Client: My target is the J domain of the chaperone DnaJ from Streptococcus thermophilus: EYYDRLGLSKDASQDEIKRAYRKLSKKYHPDINKEPGAEEKYKEILEAYETLSDAQKRAAYDQYG

My starting antibody Fv is: VH: QVQLVQSGAEVKKPGASVKVSCKASGYNIGFYDTHWVRQAPGQGLEWMGRIRGLLGATKYAPRLQDRVTMTRDTSTSTVYMELSSLRSEDTAVYYCARDYDGLTGIAYWGQGTTVTVSS VL: DVVMTQSPLSLPVTLGQPASISCKSSQSLEDSDGENLLNWFQQRPGQSPRRLIYEASKRFSGVPDRFSGSGSGTDFTLKISRVEAEDVGVYYCMQNIQLPLTFGQGTRLEIK

Predicted structure:
């Protein structure tokens, strides 16, 4: 579930979504973290962020999953 | 060795369209945002929009929103920007640039593509 | 839109002397984590911009330590401790707290 990937509730504000993404990106982004598994974790985080950070995509996700 | 290599210069008539390519190497474009920024002769930098690599989501500058389209092809590691209904004020150098998506901002720039719009 | 205002717009400097460029934003660039989302770019004549500073004060890889950034909130400064001939060009600040990304007008640095 996308909210779980970012460590957020379904009530999260757009600012909270951006903040969570920034923290996780600092930890897992392939330019910063070269350890095994970091790239796959970042892909999961990016997928969640691309949907939740767009108001229309988020609304659709919240409705249909 | 992050590199962004853009297509060559274009000369266009008013009312035409231009499509500029930006081929990335040394990284996976699916993990990054790619921005387009233009610079008219002797002028500053104007943000045109950006495309997110994973799902292709776009945001465009409101002034250009009805004339600009950005796409990407992950299989060729290439991002495209198309600007339609060209006007003389669209004469500029067009840059693609890679964003570290909210953490660091734009870090790497292409070499620029000169688009000249003249009758 | 966040308006970015640079001063001075023209900056003649003697080789080996310091230079200082101001950038002011129309709203705070501080994010919820306390980071200031302000970048500095250098554009040498005939070249693409290159990043010097990100998050107001962090020097990008390969940038000489004579370049430093400071400031917070709405007021930011780029300093060059000792100007060298290769520093000639136009310097831009840019905010990335929100879209659209917006740039200052540019400061043209020249050797006098």
């Amino acid at each position: 579930e996308y909210y779980d990937r970012l460590g957020l509730s379904k009530d999260a504000s757009q600012d909270e979504i951006k903040r969570a993404y920034r923290k996780l990106s600092k930890k897992y982004h392939p330019d910063i973290n070269k350890e095994p598994g970091a790239e796959e974790k970042y892909k999961e985080i990016l997928e969640a962020y691309e949907t939740l950070s767009d108001a229309q995509k988020r609304a659709a996700y919240d409705q249909y999953g | 060795q992050v590199q962004l290599v853009q297509s060559g210069a274009e000369v266009k008539k008013p009312g035409a369209s231009v499509k500029v390519s930006c081929k990335a190497s040394g990284y996976n474009i699916g993990f990054y945002d790619t921005h387009w920024v233009r610079q008219a002769p002797g002028q500053g930098l104007e943000w045109m929009g950006r495309i997110r690599g994973l799902l292709g989501a776009t945001k465009y500058a409101p002034r250009l929103q009805d004339r600009v389209t950005m796409t990407r092809d992950t299989s060729t590691s290439t991002v495209y920007m198309e600007l339609s209904s060209l006007r003389s004020e669209d004469t500029a150098v067009y840059y693609c640039a890679r964003d570290y998506d909210g953490l660091t901002g734009i870090a790497y720039w292409g070499q620029g593509t000169t688009v000249t719009v003249s009758s | 839109d966040v308006v970015m205002t640079q001063s001075p717009l023209s900056l003649p400097v003697t080789l080996g002397q310091p230079a200082s460029i101001s950038c002011k934003s129309s709203q705070s660039l501080e994010d919820s984590d306390g980071e200031n989302l302000l970048n500095w770019f250098q554009q040498r004549p005939g070249q693409s911009p290159r990043r010097l500073i990100y998050e107001a004060s962090k020097r990008f890889s390969g940038v000489p330590d004579r370049f430093s950034g400071s400031g917070s909130g709405t007021d930011f400064t780029l300093k060059i401790s000792r100007v060298e001939a290769e520093d000639v060009g136009v310097y831009y600040c840019m905010q990335n707290i929100q879209l659209p990304l917006t740039f200052g007008q540019g400061t043209r640095l020249e050797i006098k």

How does it sit?

Consultant: Every structure and outcome here is computed, and none is measured. Numbering is sequential along each chain; binder residues carry VH or VL, and unmarked residues are the target's. VH covers the loop from H29 to I32 and the helical face from E39 to E50, and reaches Y21 and R22. Acidic VL residues pair with R19 and R22. Each candidate is compared with the baseline, the best design so far.

Client: VH Y32 touches H29 and hydrogen-bonds to target D31, while VH R52 touches E50 and hydrogen-bonds to S53. What about VH Y32→F with VH R52→K?

Consultant: They are predicted to strengthen binding greatly, giving a new baseline. The pose shifts, VH F32 rests against H29 and P30, and VH K52 forms a salt bridge with E50. Nonpolar packing and charge pairing may both contribute.

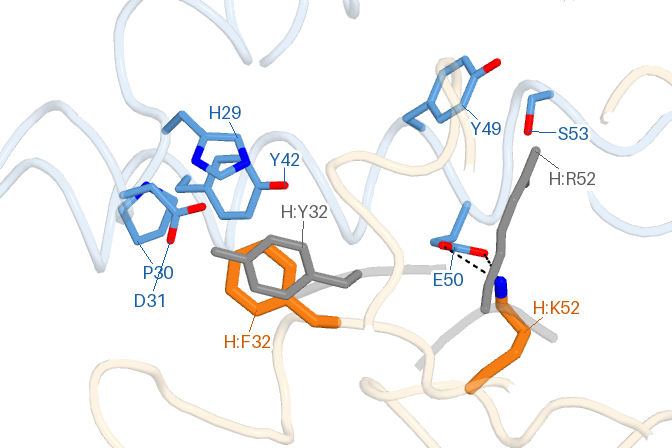
VH Y32→F and VH R52→K near H29, P30 and E50, with old side chains gray, new ones orange and target residues blue. In every panel, a dashed line is a polar contact in that particular model; a bond that most other predictions lack is treated as absent in the text.

Client: VH L54 touches L46, E47 and E50, VH R98 pairs with target D31, and VL D33 with R22. How do VH L54→V, VH R98→Y and VL D33→L fare?

Consultant: This candidate is predicted to destabilize the complex severely. VH V54 reaches only E50, VH Y98 has no lasting contact, and VL L33 lies against D15, K18 and R19. Lost salt bridges and reduced helix packing are plausible causes.

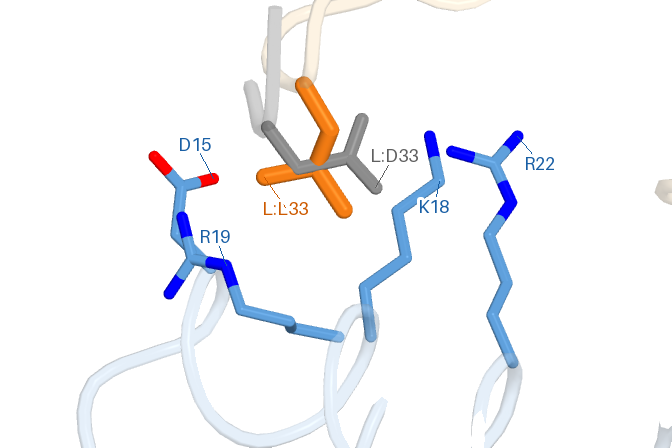
VL D33→L beside D15, K18, R19 and R22.

Client: And VH K52→R with VH R98→M, where the old residues pair with target E50 and D31, respectively?

Consultant: The pair is predicted to be very harmful. No reliable pose emerges, so contacts cannot explain it, though methionine cannot supply arginine's charge.

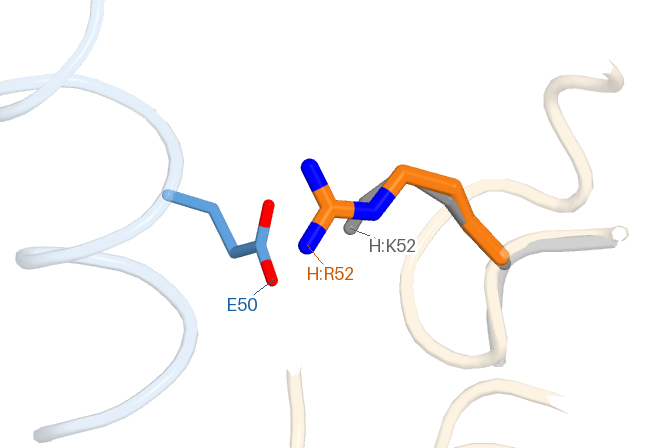
VH K52→R near E50, with the candidate laid onto the baseline's pose.

Client: VH F31 touches E39, Y42 and K43, and the backbone of VH D101 hydrogen-bonds to Y21. What follows from VH F31→L and VH D101→G?

Consultant: Together they are predicted to stabilize the complex, and both join the baseline. VH L31 keeps the same partners, VH G101 only grazes Y21 and Y42, and VH G102 takes over the backbone bond. Glycine may let the loop settle, though leucine could also fit better.

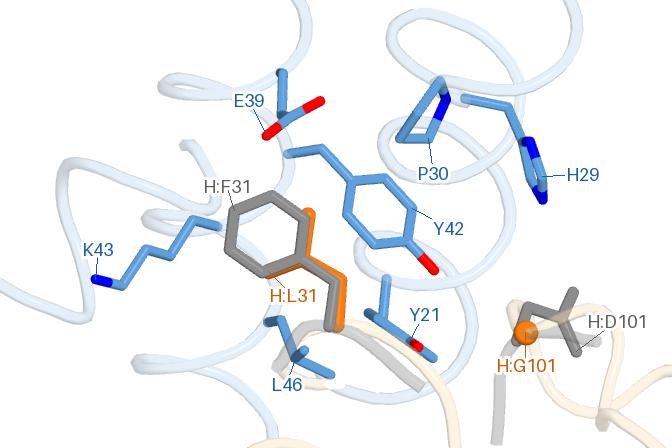
VH F31→L and VH D101→G with Y21, E39, Y42 and K43.

Client: What of VH Y100→H and VH G102→L? The tyrosine holds H29 by packing and a backbone hydrogen bond, and the glycine bonds to Y21.

Consultant: They are predicted to be harmless, without improving on the baseline. VH H100 retains the backbone bond, while VH L102 bonds to R22 and touches S25, K26 and H29. Backbone contacts may matter more here than side chains.

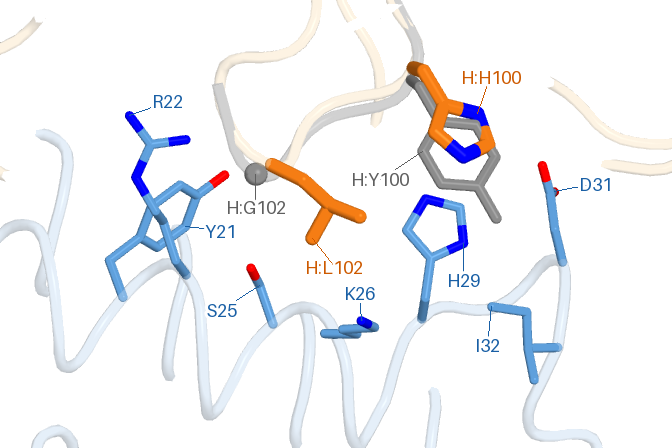
VH Y100→H and VH G102→L around R22, S25, K26 and H29.

Client: VH R98 pairs with target D31, and VL D31 with K18 and R22. Suppose we take VH R98→S and VL D31→L?

Consultant: That is predicted to weaken binding sharply. The pose moves, VH S98 holds nothing steadily, and VL L31 merely leans on R22. Removing charge pairs at two separate sites probably accounts for it.

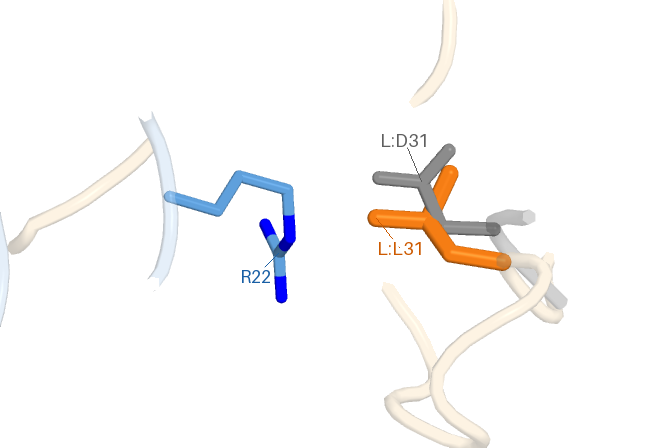
VL D31→L near R22, with the old binder laid onto the new pose.

Client: VH L55 has no lasting contact, VL D31 pairs with K18 and R22, and VL D33 pairs with R22 while touching K18 and R19. How about VH L55→R, VL D31→E and VL D33→I?

Consultant: These replacements are predicted to be helpful, and the baseline takes all three. VH R55 pairs with E50, VL E31 pairs with K18, and VL I33 lies across D15, K18 and R19. Isoleucine may suit the carbon stems of those charged residues, but its share cannot be separated.

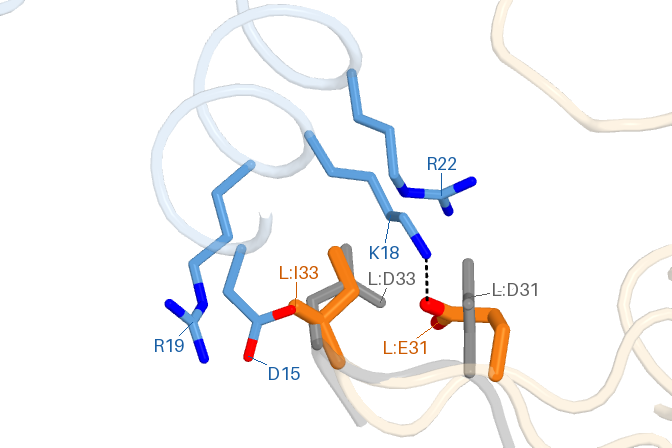
VL D31→E and VL D33→I facing D15, K18, R19 and R22.

Client: VH Y100 holds H29, VH G102 bonds to Y21 and R22, and VL E55 pairs with R22. What do VH Y100→T, VH G102→L and VL E55→W do?

Consultant: They are predicted to weaken binding. VH T100 keeps its backbone bond, but VH L102 and VL W55 offer only packing, and VH L103 loses Y21 and R22. A looser hold around R22 may be responsible.

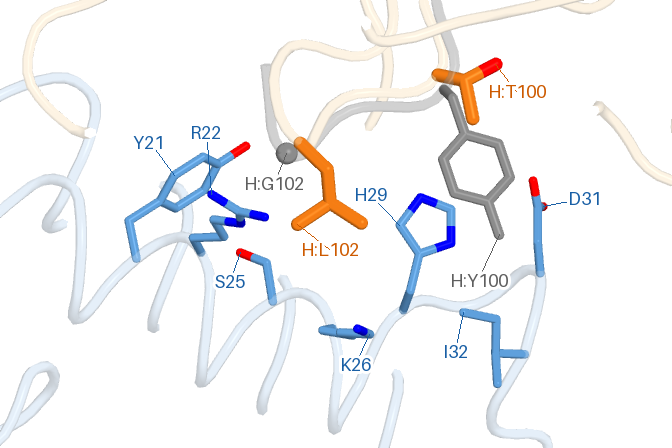
VH Y100→T and VH G102→L near Y21, R22 and H29.

Client: VH F32 sits against H29, P30 and Y42, and VL I33 against D15, K18 and R19. What happens with VH F32→Y and VL I33→E?

Consultant: The combination is predicted to destabilize the complex. VH Y32 hydrogen-bonds to target D31 and VL E33 pairs with R19, but the pose shifts and VH K52 loses its bridge to E50. The new polar contacts apparently fail to repay what they displace.

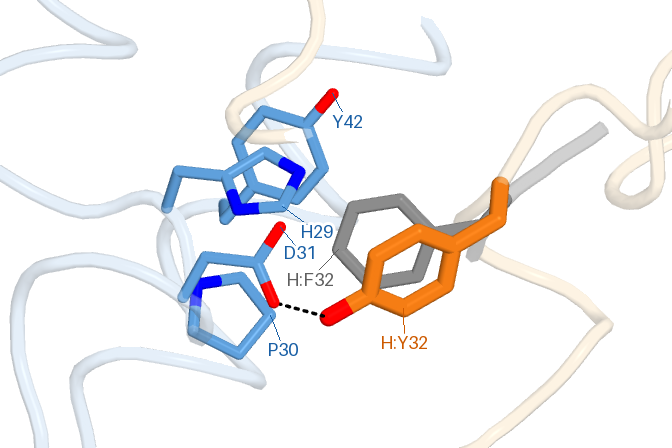
VH F32→Y among target H29, P30, D31 and Y42.

Client: And VH K52→R, VH R55→Y and VL I33→H? Both old VH residues pair with E50, and the isoleucine covers D15, K18 and R19.

Consultant: This set is predicted to be harmful. VH R52 and VH Y55 meet E50 without salt bridges, and VL H33 moves toward R19 and R22. Losing both charge partners of E50 may be costly, as may the altered VL packing.

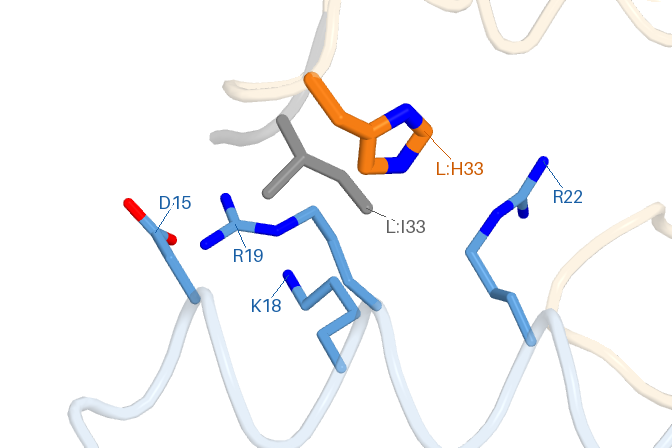
VL I33→H alongside D15, K18, R19 and R22.

Client: VL E35 and VL E55 both pair with R22. What about VL E35→D with VL E55→Q?

Consultant: Predicted binding hardly changes, so the baseline stays. VL D35 keeps its salt bridge, while VL Q55 loses steady contact. One acidic partner may be enough for R22.

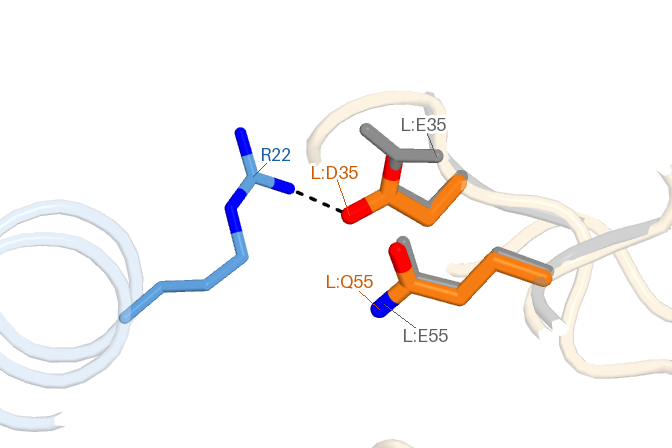
VL E35→D and VL E55→Q around R22.

Client: With VH Y100 on H29 and VL E35 paired to R22, how do VH Y100→P and VL E35→I compare?

Consultant: They are predicted to be harmless, but are not carried forward. VH P100 preserves the backbone bond to H29, and VL I35 rests on R22. VL E55 remains, which probably satisfies that charge.

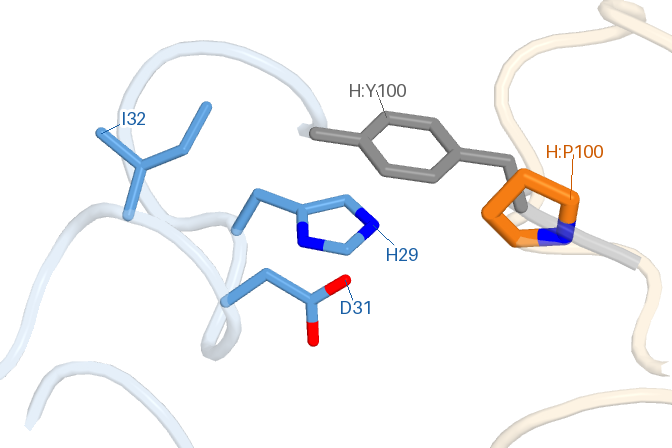
VH Y100→P beside target H29, D31 and I32.

Client: VH L54 touches L46, E47 and E50, VH G102 bonds to Y21 and R22, and VL I33 covers D15, K18 and R19. What of VH L54→H, VH G102→F and VL I33→D?

Consultant: Together they are predicted to weaken binding greatly. VH H54 hydrogen-bonds to E50 but loses L46, and VH F102 gains packing but loses the Y21 bond. VL D33 pairs with R22 while leaving D15 and K18. Replacing two nonpolar side chains with polar ones may be the cost, though the ring's bulk could contribute.

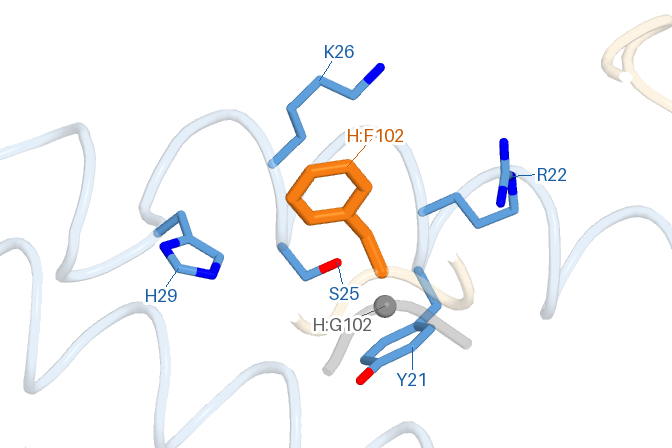
VH G102→F with Y21, R22, S25, K26 and H29.

Client: VH G102 hydrogen-bonds to Y21 and R22, and VL S32 to D15 and K18. Do VH G102→I and VL S32→T matter?

Consultant: They are predicted to be neutral, and the baseline stands. Those bonds all persist, with threonine supplying a hydroxyl as serine does. VH I102 adds packing on R22, S25, K26 and H29, apparently to little effect.

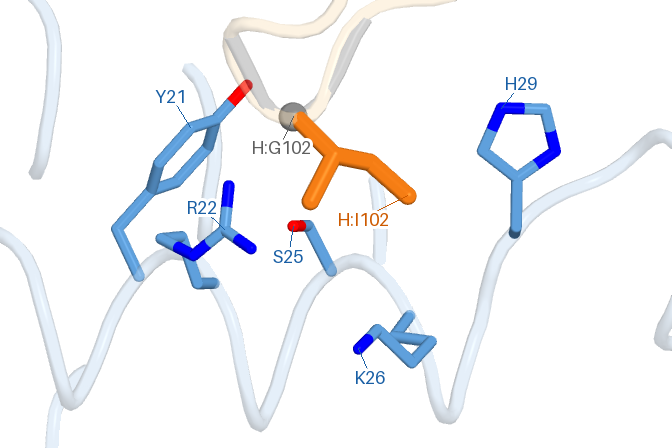
VH G102→I near Y21, R22, S25, K26 and H29.

Client: VH R55 pairs with E50, and VH G102 has those same backbone bonds. How about VH R55→Y with VH G102→L?

Consultant: This is predicted to leave binding about the same, and neither is kept. VH Y55 just brushes E47 and E50, while VH L102 bonds to R22 and touches S25, K26 and H29. With VH K52 present, a second positive partner for E50 seems dispensable.

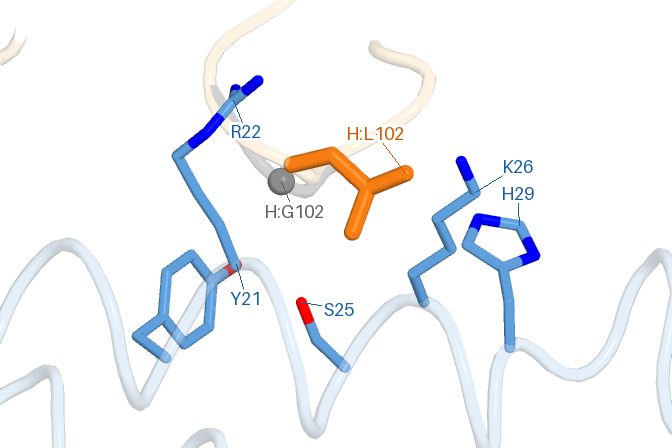
VH G102→L beside Y21, R22, S25, K26 and H29.

Client: Which design ranks highest overall?

Consultant: It carries VH F31→L, VH Y32→F, VH R52→K, VH L55→R, VH D101→G, VL D31→E and VL D33→I, and is predicted to bind far more strongly than the start: VH: QVQLVQSGAEVKKPGASVKVSCKASGYNIGLFDTHWVRQAPGQGLEWMGRIKGLRGATKYAPRLQDRVTMTRDTSTSTVYMELSSLRSEDTAVYYCARDYGGLTGIAYWGQGTTVTVSS VL: DVVMTQSPLSLPVTLGQPASISCKSSQSLEESIGENLLNWFQQRPGQSPRRLIYEASKRFSGVPDRFSGSGSGTDFTLKISRVEAEDVGVYYCMQNIQLPLTFGQGTRLEIK

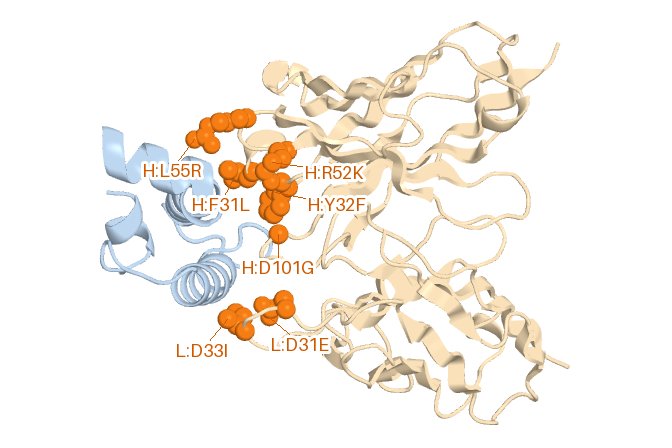
The whole final complex, with the target pale blue, the binder pale orange and side chains that differ from the start as orange spheres.

Client: So what does this target want?

Consultant: The replacements come in groups, so individual roles are inferences. The predictions favor complementary charges: VH R98 for target D31, VH K52 for E50, an acid at VL 31 for K18, and at least one at VL 35 or VL 55 for R22. They also favor nonpolar packing from VH L31, VH F32, VH L54 and VL I33, with glycine at VH 101 and VH L103 against Y21 and R22.

VH 100 and VH 102 tolerate varied side chains, seemingly because they bond through the backbone. The predictions argue against removing VH R98, returning to tyrosine at VH 32 or arginine at VH 52, and giving up the packing of VH L54 or VL I33 for an extra polar contact.